# Reshaping a nanobody's grip on a helix-turn-helix domain

The target is a helix-turn-helix domain protein, from a fold family best known for binding DNA. The binder is a nanobody, which holds on through three loops, CDR1 to CDR3. Residues are numbered sequentially along each chain, not by an antibody scheme.

Target: MNGELFHAAKANAGKGDPASAETAQLFDNKKNNAKAIAMKVVRCLHQHQQGLPATLIARAIREPRENVRPRCSDLVRDGICVKHPTQRYYNENKKPERIYVLKIHYERLYND

Starting design: QVQLVESGGGLVQAGGSLRLSCAASGFTASSFFAYWYRQAPGKEREWVAAILLFDGSARYADSVKGRFTISRDNAKNTVYLQMNSLKPEDTAVYYCNVGSSAYPSGPPSYWGQGTQVTVSA

Predicted structure:
């Protein structure tokens, strides 16, 4: 899990409005923020080998859930994380959330 | 299979304090919350407190707010219930459990033997 994997996790960052230099700078800043958030997500999941839902990841890395959830999806698409097939987290509104686990941890802990 | 062992119960006079412990072993990744329940003779088991094991945030039944404190020690896989200002109506067998919901519902799949708390007038 290195910098190349985090570049792949930013698959949607290339779309934008090139109408102005200020707009282009905002998209560049969003790409950098997405990479930083994805790195924080991976570090967080290294510390929680059983996996976490996006809500708790967001709390741990102090980022809005709306910025964290897409990075979790990116990491799953790119093969860095898996979603636990059966276990769920039920937040305070009783809505189920998927649990994200680093692939290396999932293979060792849950399903050999 | 999760195994839960409650301890710390006993006989105490009204106004006194007790600290219950719940040691967990063999738990799974779906154990995001720990809970305390109690059951008095002839009554249904009732929820008392819950803690999110991730960060220690806690919730309480109205009947115990301000008197009871749930906490945990992740290094020891142990959850505690500090019970202060005990009343005779707190007399019950206390059970701990774990789960994945902030709002426990239905009977849990795992629980311990319980620990008896008796509060005398």
């Amino acid at each position: 899990m290195n910098g190349e994997l985090f570049h792949a996790a930013k698959a949607n960052a290339g779309k934008g409005d090139p109408a102005s230099a200020e707009t282009a700078q905002l998209f560049d800043n969003k790409k950098n923020n997405a990479k930083a958030i994805a790195m924080k997500v991976v570090r967080c999941l290294h510390q929680h080998q059983q996996g976490l839902p996006a809500t708790l990841i967001a709390r741990a890395i102090r980022e809005p859930r709306e910025n964290v959830r897409p990075r979790c999806s990116d990491l799953v698409r790119d093969g860095i994380c898996v979603k636990h097939p059966t276990q769920r987290y039920y937040n305070e509104n009783k809505k189920p959330e998927r649990i994200y686990v680093l692939k290396i941890h999932y293979e060792r802990l849950y399903n050999d | 299979q999760v195994q839960l062992v409650e301890s710390g119960g006993g006989l105490v006079q009204a106004g006194g304090s007790l600290r219950l412990s719940c040691a967990a072993s063999g738990f799974t990744a779906s154990s995001f919350f720990a809970y305390w329940y109690r059951q008095a003779p002839g009554k249904e088991r009732e929820w008392v407190a819950a803690i999110l094991l991730f960060d220690g945030s806690a919730r309480y039944a109205d009947s115990v707010k301000g008197r009871f404190t749930i906490s945990r020690d992740n290094a020891k896989n142990t959850v505690y219930l500090q019970m202060n200002s005990l009343k005779p109506e707190d007399t019950a067998v206390y059970y701990c459990n774990v789960g994945s919901s902030a709002y426990p519902s239905g009977p849990p799949s795992y629980w311990g033997q319980g620990t008896q708390v008796t509060v005398s007038a």

Every structure and every verdict below is a model's prediction; none is a laboratory measurement.

In the starting model, CDR1 and CDR2 cover a greasy patch on the target. The binder's Phe32 packs against the target's Pro53, Leu56, Tyr89 and Ile99, while Phe33 rests on Tyr89. Leu52 meets Leu56, and Phe54 reaches His48, Leu52, Leu56 and Ala60. Beside them, the binder's Asp55 forms a salt bridge with the target's Arg59. CDR3 runs along a target strand, where Ser100 and Ala102 pair backbone to backbone with Tyr90, and Tyr103 lies against Glu92 and Lys94.

Each round tests one or two swaps on the running best.

## 1. p.Ser100Lys with p.Ser101Arg

Both serines sit in CDR3. Ser100 shares a backbone hydrogen bond with the target's Tyr90, and Ser101 packs on the same residue.

Put simply, this pair is predicted to make the binder stick to the target less tightly, so the starting design remains the running best. The model gives no reliable placement for the new side chains. Two added positive charges may be unwelcome on a surface that already carries Arg88 and Lys94.

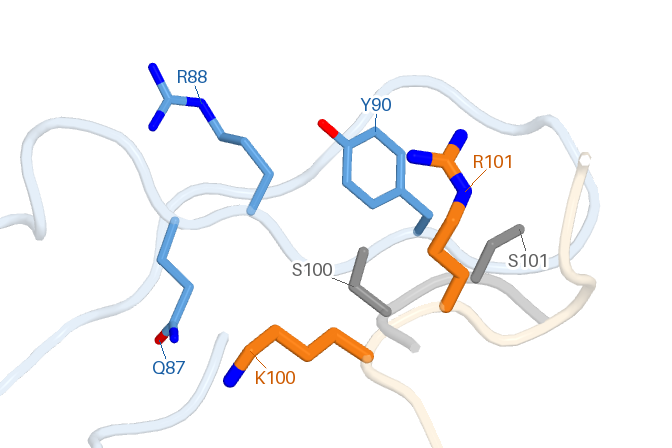
Close-up of p.Ser100Lys and p.Ser101Arg with the target's Gln87, Arg88 and Tyr90; old side chains are gray, new ones orange and target residues blue. These views use one predicted model apiece and draw its polar contacts as dashes; the description keeps to bonds found in a majority of the models.

## 2. p.Phe54Ile

Phe54, in CDR2, packs on the target's His48, Leu52, Leu56 and Ala60.

p.Phe54Ile leaves the binder's predicted hold on the target tighter than the running best's, and it is carried forward. Ile54 only grazes His48, Leu52 and Leu56. Nearby, the binder's Leu52 now packs on the target's Arg59, and Ser57 hydrogen-bonds to it. The smaller greasy side chain may simply suit this spot better, letting its neighbors settle.

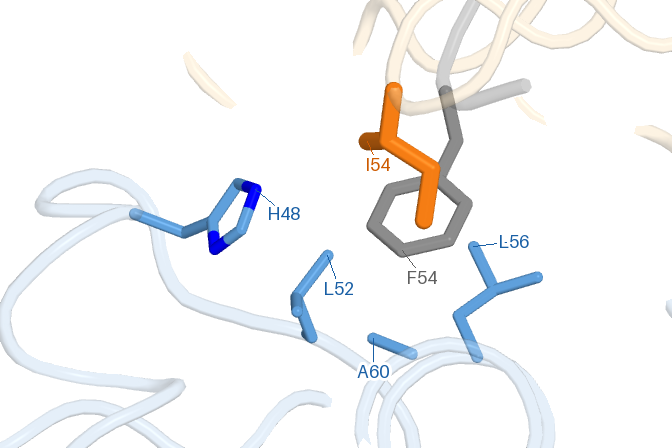
Close-up of p.Phe54Ile with the target's His48, Leu52, Leu56 and Ala60.

## 3. p.Phe33Tyr with p.Ser100Tyr

Phe33, in CDR1, packs on the target's Tyr89. Ser100 now uses its side chain to hydrogen-bond to the backbone of Arg88, besides its backbone pairing with Tyr90.

As long as both swaps are included, the binder is predicted to outbind the running best, and both are kept. Tyr33 still packs on Tyr89. Tyr100 keeps the backbone pairing but trades the Arg88 bond for packing on Gln87. The binder's Ser30 gains contact with Gln50, while the binder's own Arg59 loses a salt bridge to the target's Glu92. The contacts don't show which swap helps.

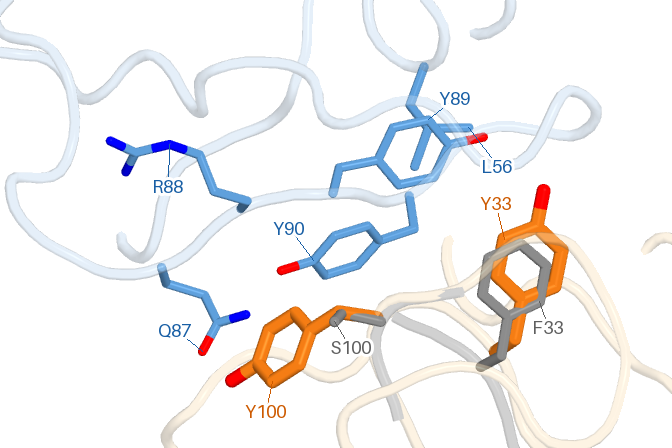
Close-up of p.Phe33Tyr and p.Ser100Tyr with the target's Leu56, Gln87, Arg88, Tyr89 and Tyr90.

## 4. p.Phe32Asn

Phe32 lies in the greasy patch, against the target's Leu52, Pro53, Leu56, Tyr89 and Ile99.

Let's talk about p.Phe32Asn: it is predicted to hurt binding to the target badly. Phe32 stays. Asn32 has no position the model can vouch for, but a small polar side chain is probably a poor substitute for an aromatic ring among greasy neighbors.

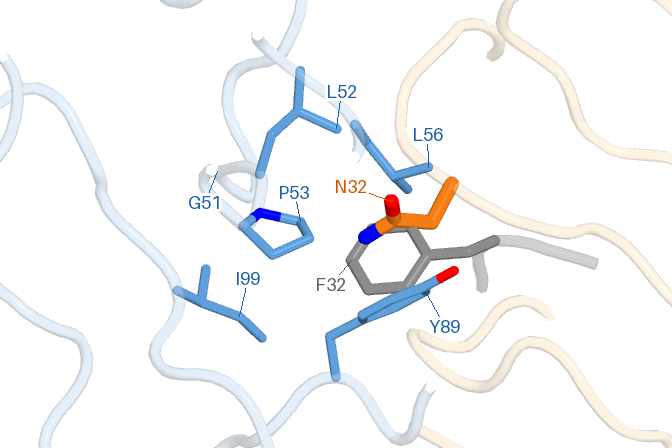
Close-up of p.Phe32Asn with the target's Gly51, Leu52, Pro53, Leu56, Tyr89 and Ile99.

## 5. p.Ala102Met

Ala102, in CDR3, packs on the target's Tyr89, Asn91 and Glu92 and pairs backbone to backbone with Tyr90.

Put simply, p.Ala102Met is predicted to make this binder stick to the target far less tightly, and the running best is unchanged. The binding pose becomes too uncertain to list new contacts. A likely reason is size: methionine is much bulkier than alanine, at a position held close to the target strand.

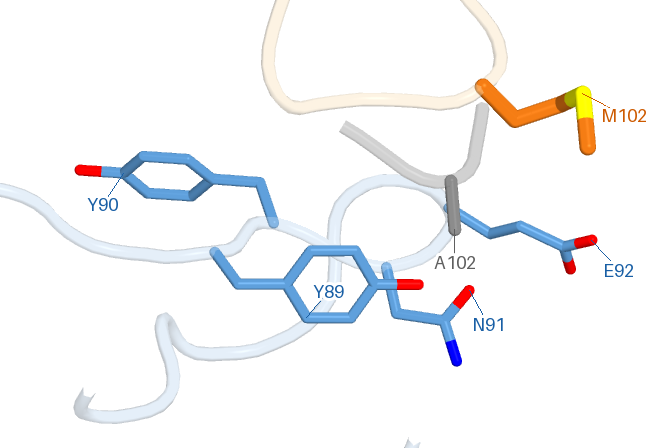
Close-up of p.Ala102Met with the target's Tyr89, Tyr90, Asn91 and Glu92.

## 6. p.Thr28Asn with p.Tyr33Gly

Both are CDR1 swaps. Thr28 has no lasting contact with the target, whereas Tyr33 packs on Tyr89.

Together they leave the binder's predicted hold on the target much looser than the running best's, and neither is kept. No dependable interface emerges for the pair. Glycine has no side chain to replace the tyrosine's packing, which may account for much of the loss, though the two swaps were not separated.

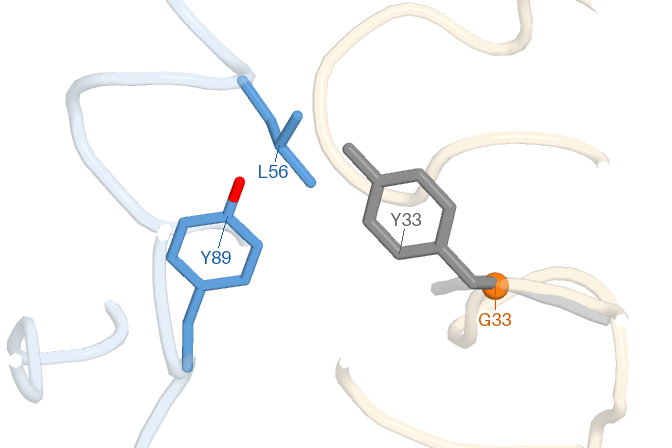
Close-up of p.Tyr33Gly, with the variant laid onto the earlier design's pose, and the target's Leu56 and Tyr89.

## 7. p.Ser57Asn

Ser57, in CDR2, hydrogen-bonds to the target's Arg59.

As long as p.Ser57Asn is included, the binder is predicted to track the running best closely. It is not carried forward. Asn57 packs on Arg59 instead of hydrogen-bonding to it. Both side chains are polar and modest in size, so either may be suitable company for the arginine.

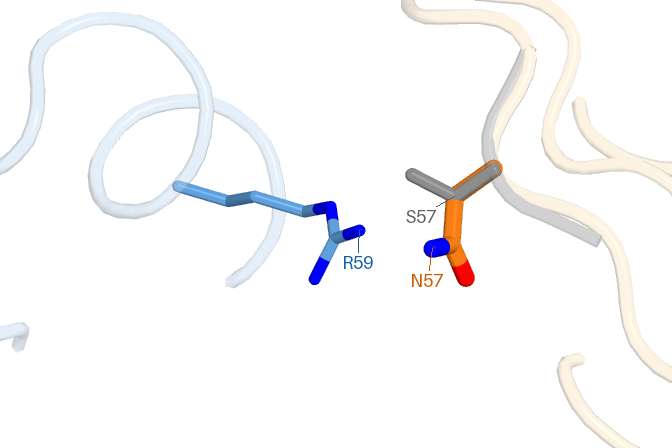
Close-up of p.Ser57Asn with the target's Arg59.

## 8. p.Phe32Leu with p.Asp55Ala

Phe32 fills the same greasy patch as before, and Asp55 holds its salt bridge with the target's Arg59.

Let's talk about this pair: it is predicted to hurt binding to the target severely, so the running best stands. The modelled complex is too unsure to show where Leu32 and Ala55 end up. Alanine cannot carry the charge needed for the salt bridge, and leucine lacks the aromatic ring; either loss could contribute.

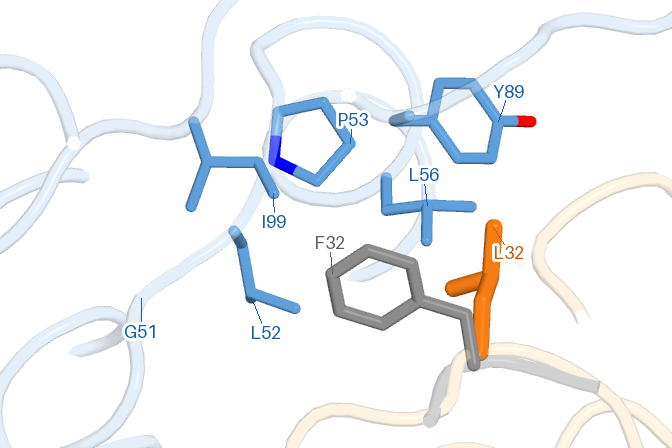
Close-up of p.Phe32Leu, with the variant laid onto the earlier design's pose, and the target's Gly51, Leu52, Pro53, Leu56, Tyr89 and Ile99.

## 9. p.Phe32Trp with p.Tyr100Arg

Phe32 packs on Leu52, Pro53, Leu56, Tyr89 and Ile99. Tyr100 packs on Gln87 and pairs through its backbone with Tyr90.

Put simply, the pair is predicted to make this binder stick to the target far less tightly, and it is dropped. Trp32 keeps all of Phe32's contacts, but the whole pose shifts. Arg100 hydrogen-bonds to Gln87 and loses the backbone pairing with Tyr90. Ile54 gains Ala60, while Ser30 loses Gln50 and Tyr103 loses Tyr90. The lost CDR3 contacts may matter, but the swaps can't be judged separately.

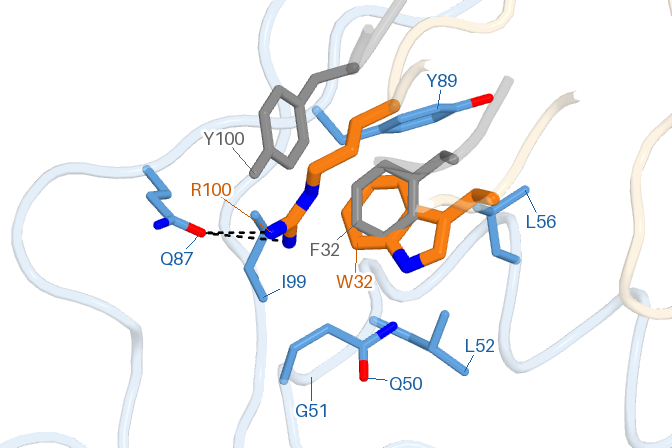
Close-up of p.Phe32Trp and p.Tyr100Arg with the target's Gln50, Gly51, Leu52, Leu56, Gln87, Tyr89 and Ile99.

## 10. p.Leu52Phe with p.Tyr100Arg

The binder's Leu52, in CDR2, packs on the target's Leu56 and Arg59. Tyr100 again contributes its Gln87 packing and Tyr90 pairing.

The two swaps leave the binder's predicted hold on the target much looser than the running best's, so Leu52 and Tyr100 remain. The model cannot settle on an interface. Phenylalanine is bulkier than leucine, and arginine adds charge near Arg88; both are plausible burdens.

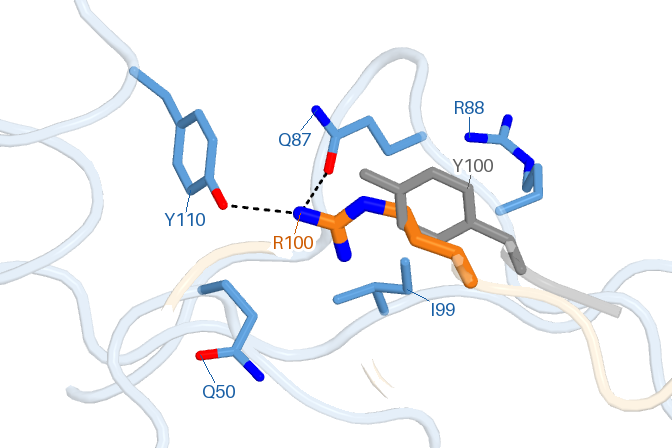
Close-up of p.Tyr100Arg with the target's Gln50, Gln87, Arg88, Ile99 and Tyr110.

## 11. p.Asp55Glu

Asp55 forms the salt bridge with the target's Arg59.

As long as p.Asp55Glu is included, the binder is predicted to underperform the running best, and Asp55 is retained. Glu55 keeps the salt bridge, so the contacts alone don't explain the drop. Its longer side chain may suit the site less well.

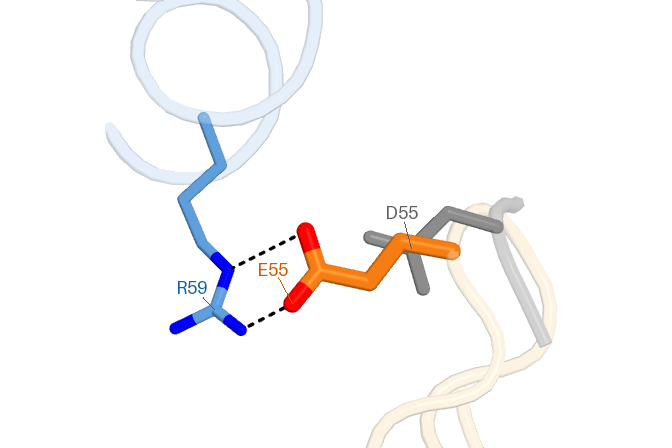
Close-up of p.Asp55Glu with the target's Arg59.

## 12. p.Asp55Gln with p.Tyr100Gln

Asp55 supplies the charge facing Arg59, while Tyr100 packs on Gln87 and pairs with Tyr90.

Let's talk about these two glutamines: together they are predicted to hurt binding to the target badly. The running best is untouched. Their contacts can't be trusted in the resulting model. Glutamine is neutral, so the salt bridge at position 55 cannot form, which probably contributes.

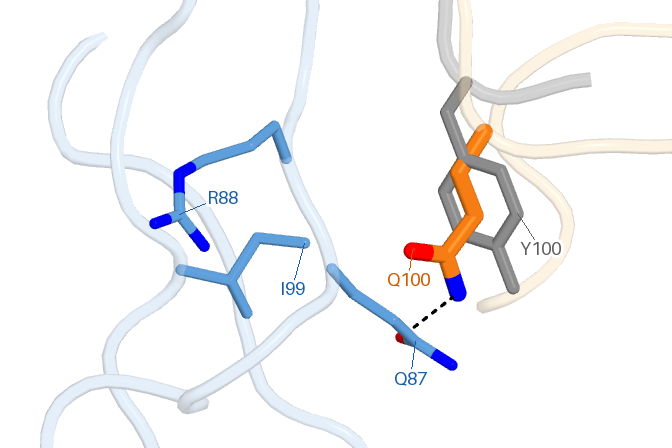
Close-up of p.Tyr100Gln with the target's Gln87, Arg88 and Ile99.

## 13. p.Phe32Met with p.Tyr100Gly

Phe32 provides the aromatic packing in the greasy patch, and Tyr100 the contacts with Gln87 and Tyr90.

Put simply, this pair is predicted to make the binder stick to the target far less tightly, and it goes no further. Neither new residue can be placed with confidence. Methionine is greasy but not aromatic, and glycine brings no side chain, so packing may suffer at both ends.

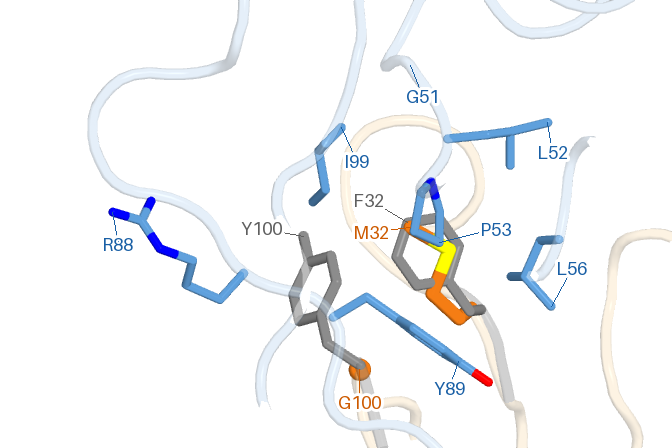
Close-up of p.Phe32Met and p.Tyr100Gly with the target's Gly51, Leu52, Pro53, Leu56, Arg88, Tyr89 and Ile99.

## 14. p.Tyr100Trp with p.Tyr103Arg

Both tyrosines are in CDR3. Tyr100 contacts Gln87 and Tyr90; Tyr103 packs on Tyr90 and Lys94.

The pair leaves the binder's predicted hold on the target much looser than the running best's, and both tyrosines stay. The modelled pose is not firm enough to read. Arg103 would bring positive charge toward Lys94, a possible source of repulsion.

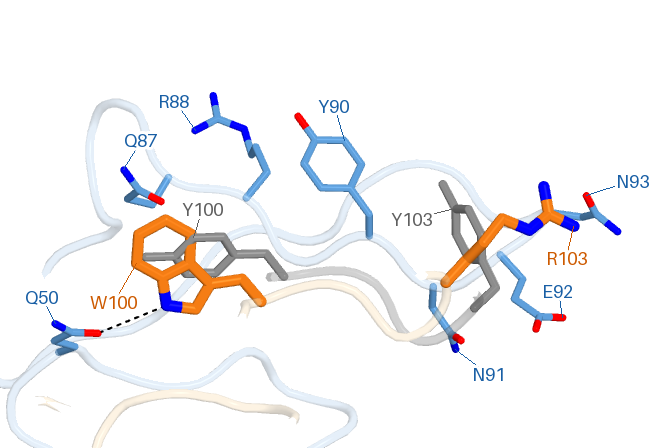
Close-up of p.Tyr100Trp and p.Tyr103Arg with the target's Gln50, Gln87, Arg88, Tyr90, Asn91, Glu92 and Asn93.

## 15. p.Tyr100Ser with p.Pro108Asn

Tyr100 packs on Gln87 and pairs with Tyr90. Pro108, later in CDR3, also packs on Tyr90.

As long as both swaps are included, the binder is predicted to outbind the running best, and they are carried forward. Position 100 is serine again, as in the starting design. Its side chain recovers the hydrogen bond to Arg88's backbone, and the pairing with Tyr90 survives. Asn108 touches Tyr90 only lightly, and Ser30 loses its packing on Gln50. The recovered bond may help, but the share due to Asn108 is unknown.

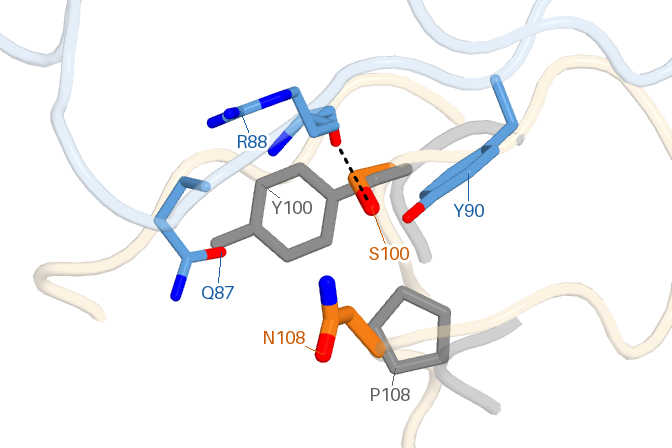
Close-up of p.Tyr100Ser and p.Pro108Asn with the target's Gln87, Arg88 and Tyr90.

## 16. p.Ala29Phe with p.Ile54Val

Ala29, in CDR1, makes only slight contact with Gln87. Ile54 packs on His48 and Leu56.

Let's talk about this pair: it is predicted to hurt binding to the target badly, and the running best holds. Phe29 finds no lasting contact, and Val54 keeps His48 but loses Leu56. Tyr33 gains a hydrogen bond to Tyr89, evidently without compensating. Valine's smaller side chain may fill the site less well, though Phe29 could also be at fault.

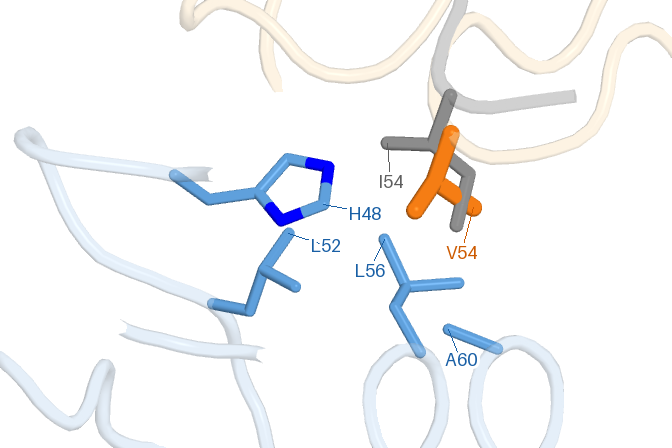
Close-up of p.Ile54Val with the target's His48, Leu52, Leu56 and Ala60.

## 17. p.Thr28Ser with p.Ser105Gly

Thr28 just brushes Gln50, and Ser105, in CDR3, has no steady contact with the target.

Put simply, the pair is predicted to make this binder stick to the target just as before; it is not adopted. Ser28 brushes Gln50 in the same way, and Gly105 remains out of contact. Ile54 loses its packing on Leu56, at no apparent cost. Such peripheral positions probably have little influence.

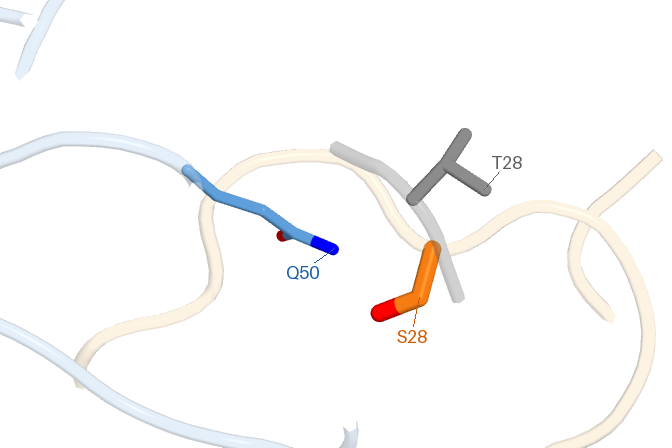
Close-up of p.Thr28Ser with the target's Gln50.

## 18. p.Thr28Ser with p.Ile54Val

Thr28 makes its light contact with Gln50, and Ile54 packs on His48 and Leu56.

Together, these swaps leave the binder's predicted hold on the target looser than the running best's, and both are set aside. Ser28 behaves like Thr28, while Val54 retains only His48. Valine's smaller size is the likelier problem, although losing Leu56 alone cannot explain it, since the previous round lost that contact without penalty.

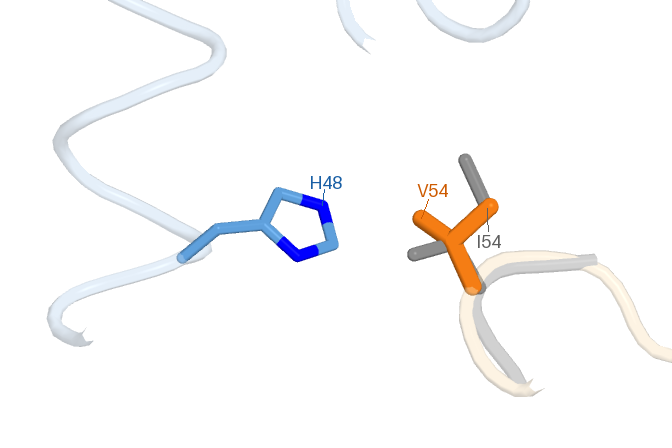
Close-up of p.Ile54Val with the target's His48, with the old binder laid onto the new pose.

## The design that comes out ahead

The overall best is the design from round 15. It differs from the start by p.Phe33Tyr, p.Phe54Ile and p.Pro108Asn, and is predicted to bind far better, with moderate confidence in its interface.

Final design: QVQLVESGGGLVQAGGSLRLSCAASGFTASSFYAYWYRQAPGKEREWVAAILLIDGSARYADSVKGRFTISRDNAKNTVYLQMNSLKPEDTAVYYCNVGSSAYPSGPNSYWGQGTQVTVSA

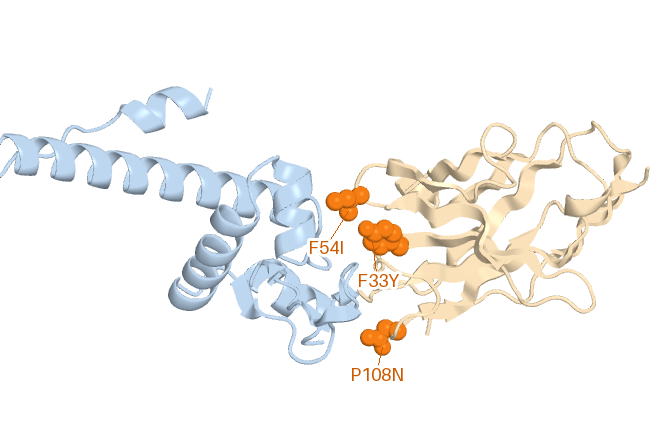
The whole final complex, with the target pale blue, the binder pale orange and the side chains that differ from the start shown as orange spheres.

## What this target wants from a binder

The predictions favor an aromatic anchor at position 32, set among the target's Leu52, Pro53, Leu56, Tyr89 and Ile99. Asparagine fails there alone; leucine, methionine and tryptophan fail only in pairs, so phenylalanine is the safest choice. Position 33 also seems to prefer an aromatic ring against Tyr89, though both its swaps had partners.

In CDR2, a mid-sized greasy side chain suits position 54: isoleucine beats phenylalanine outright, and valine falls short in both its pairs. Leucine is the safe choice at 52. Position 55 favors aspartate opposite Arg59; even glutamate, which keeps the salt bridge, does worse. Serine and asparagine look interchangeable at 57.

In CDR3, the predictions favor keeping the backbone pairing with Tyr90, with small residues at 100 and 102. Serine fits well at 100, although tyrosine also appeared in an improved pair. Alanine at 102 should not give way to methionine. Tyrosine at 103 is worth keeping, and asparagine is acceptable at 108.

Above all, avoid polar replacements in the greasy patch, loss of the negative charge facing Arg59, and extra positive charge in CDR3 near Arg88 and Lys94. That last warning is more tentative, because every such swap was tested in a pair.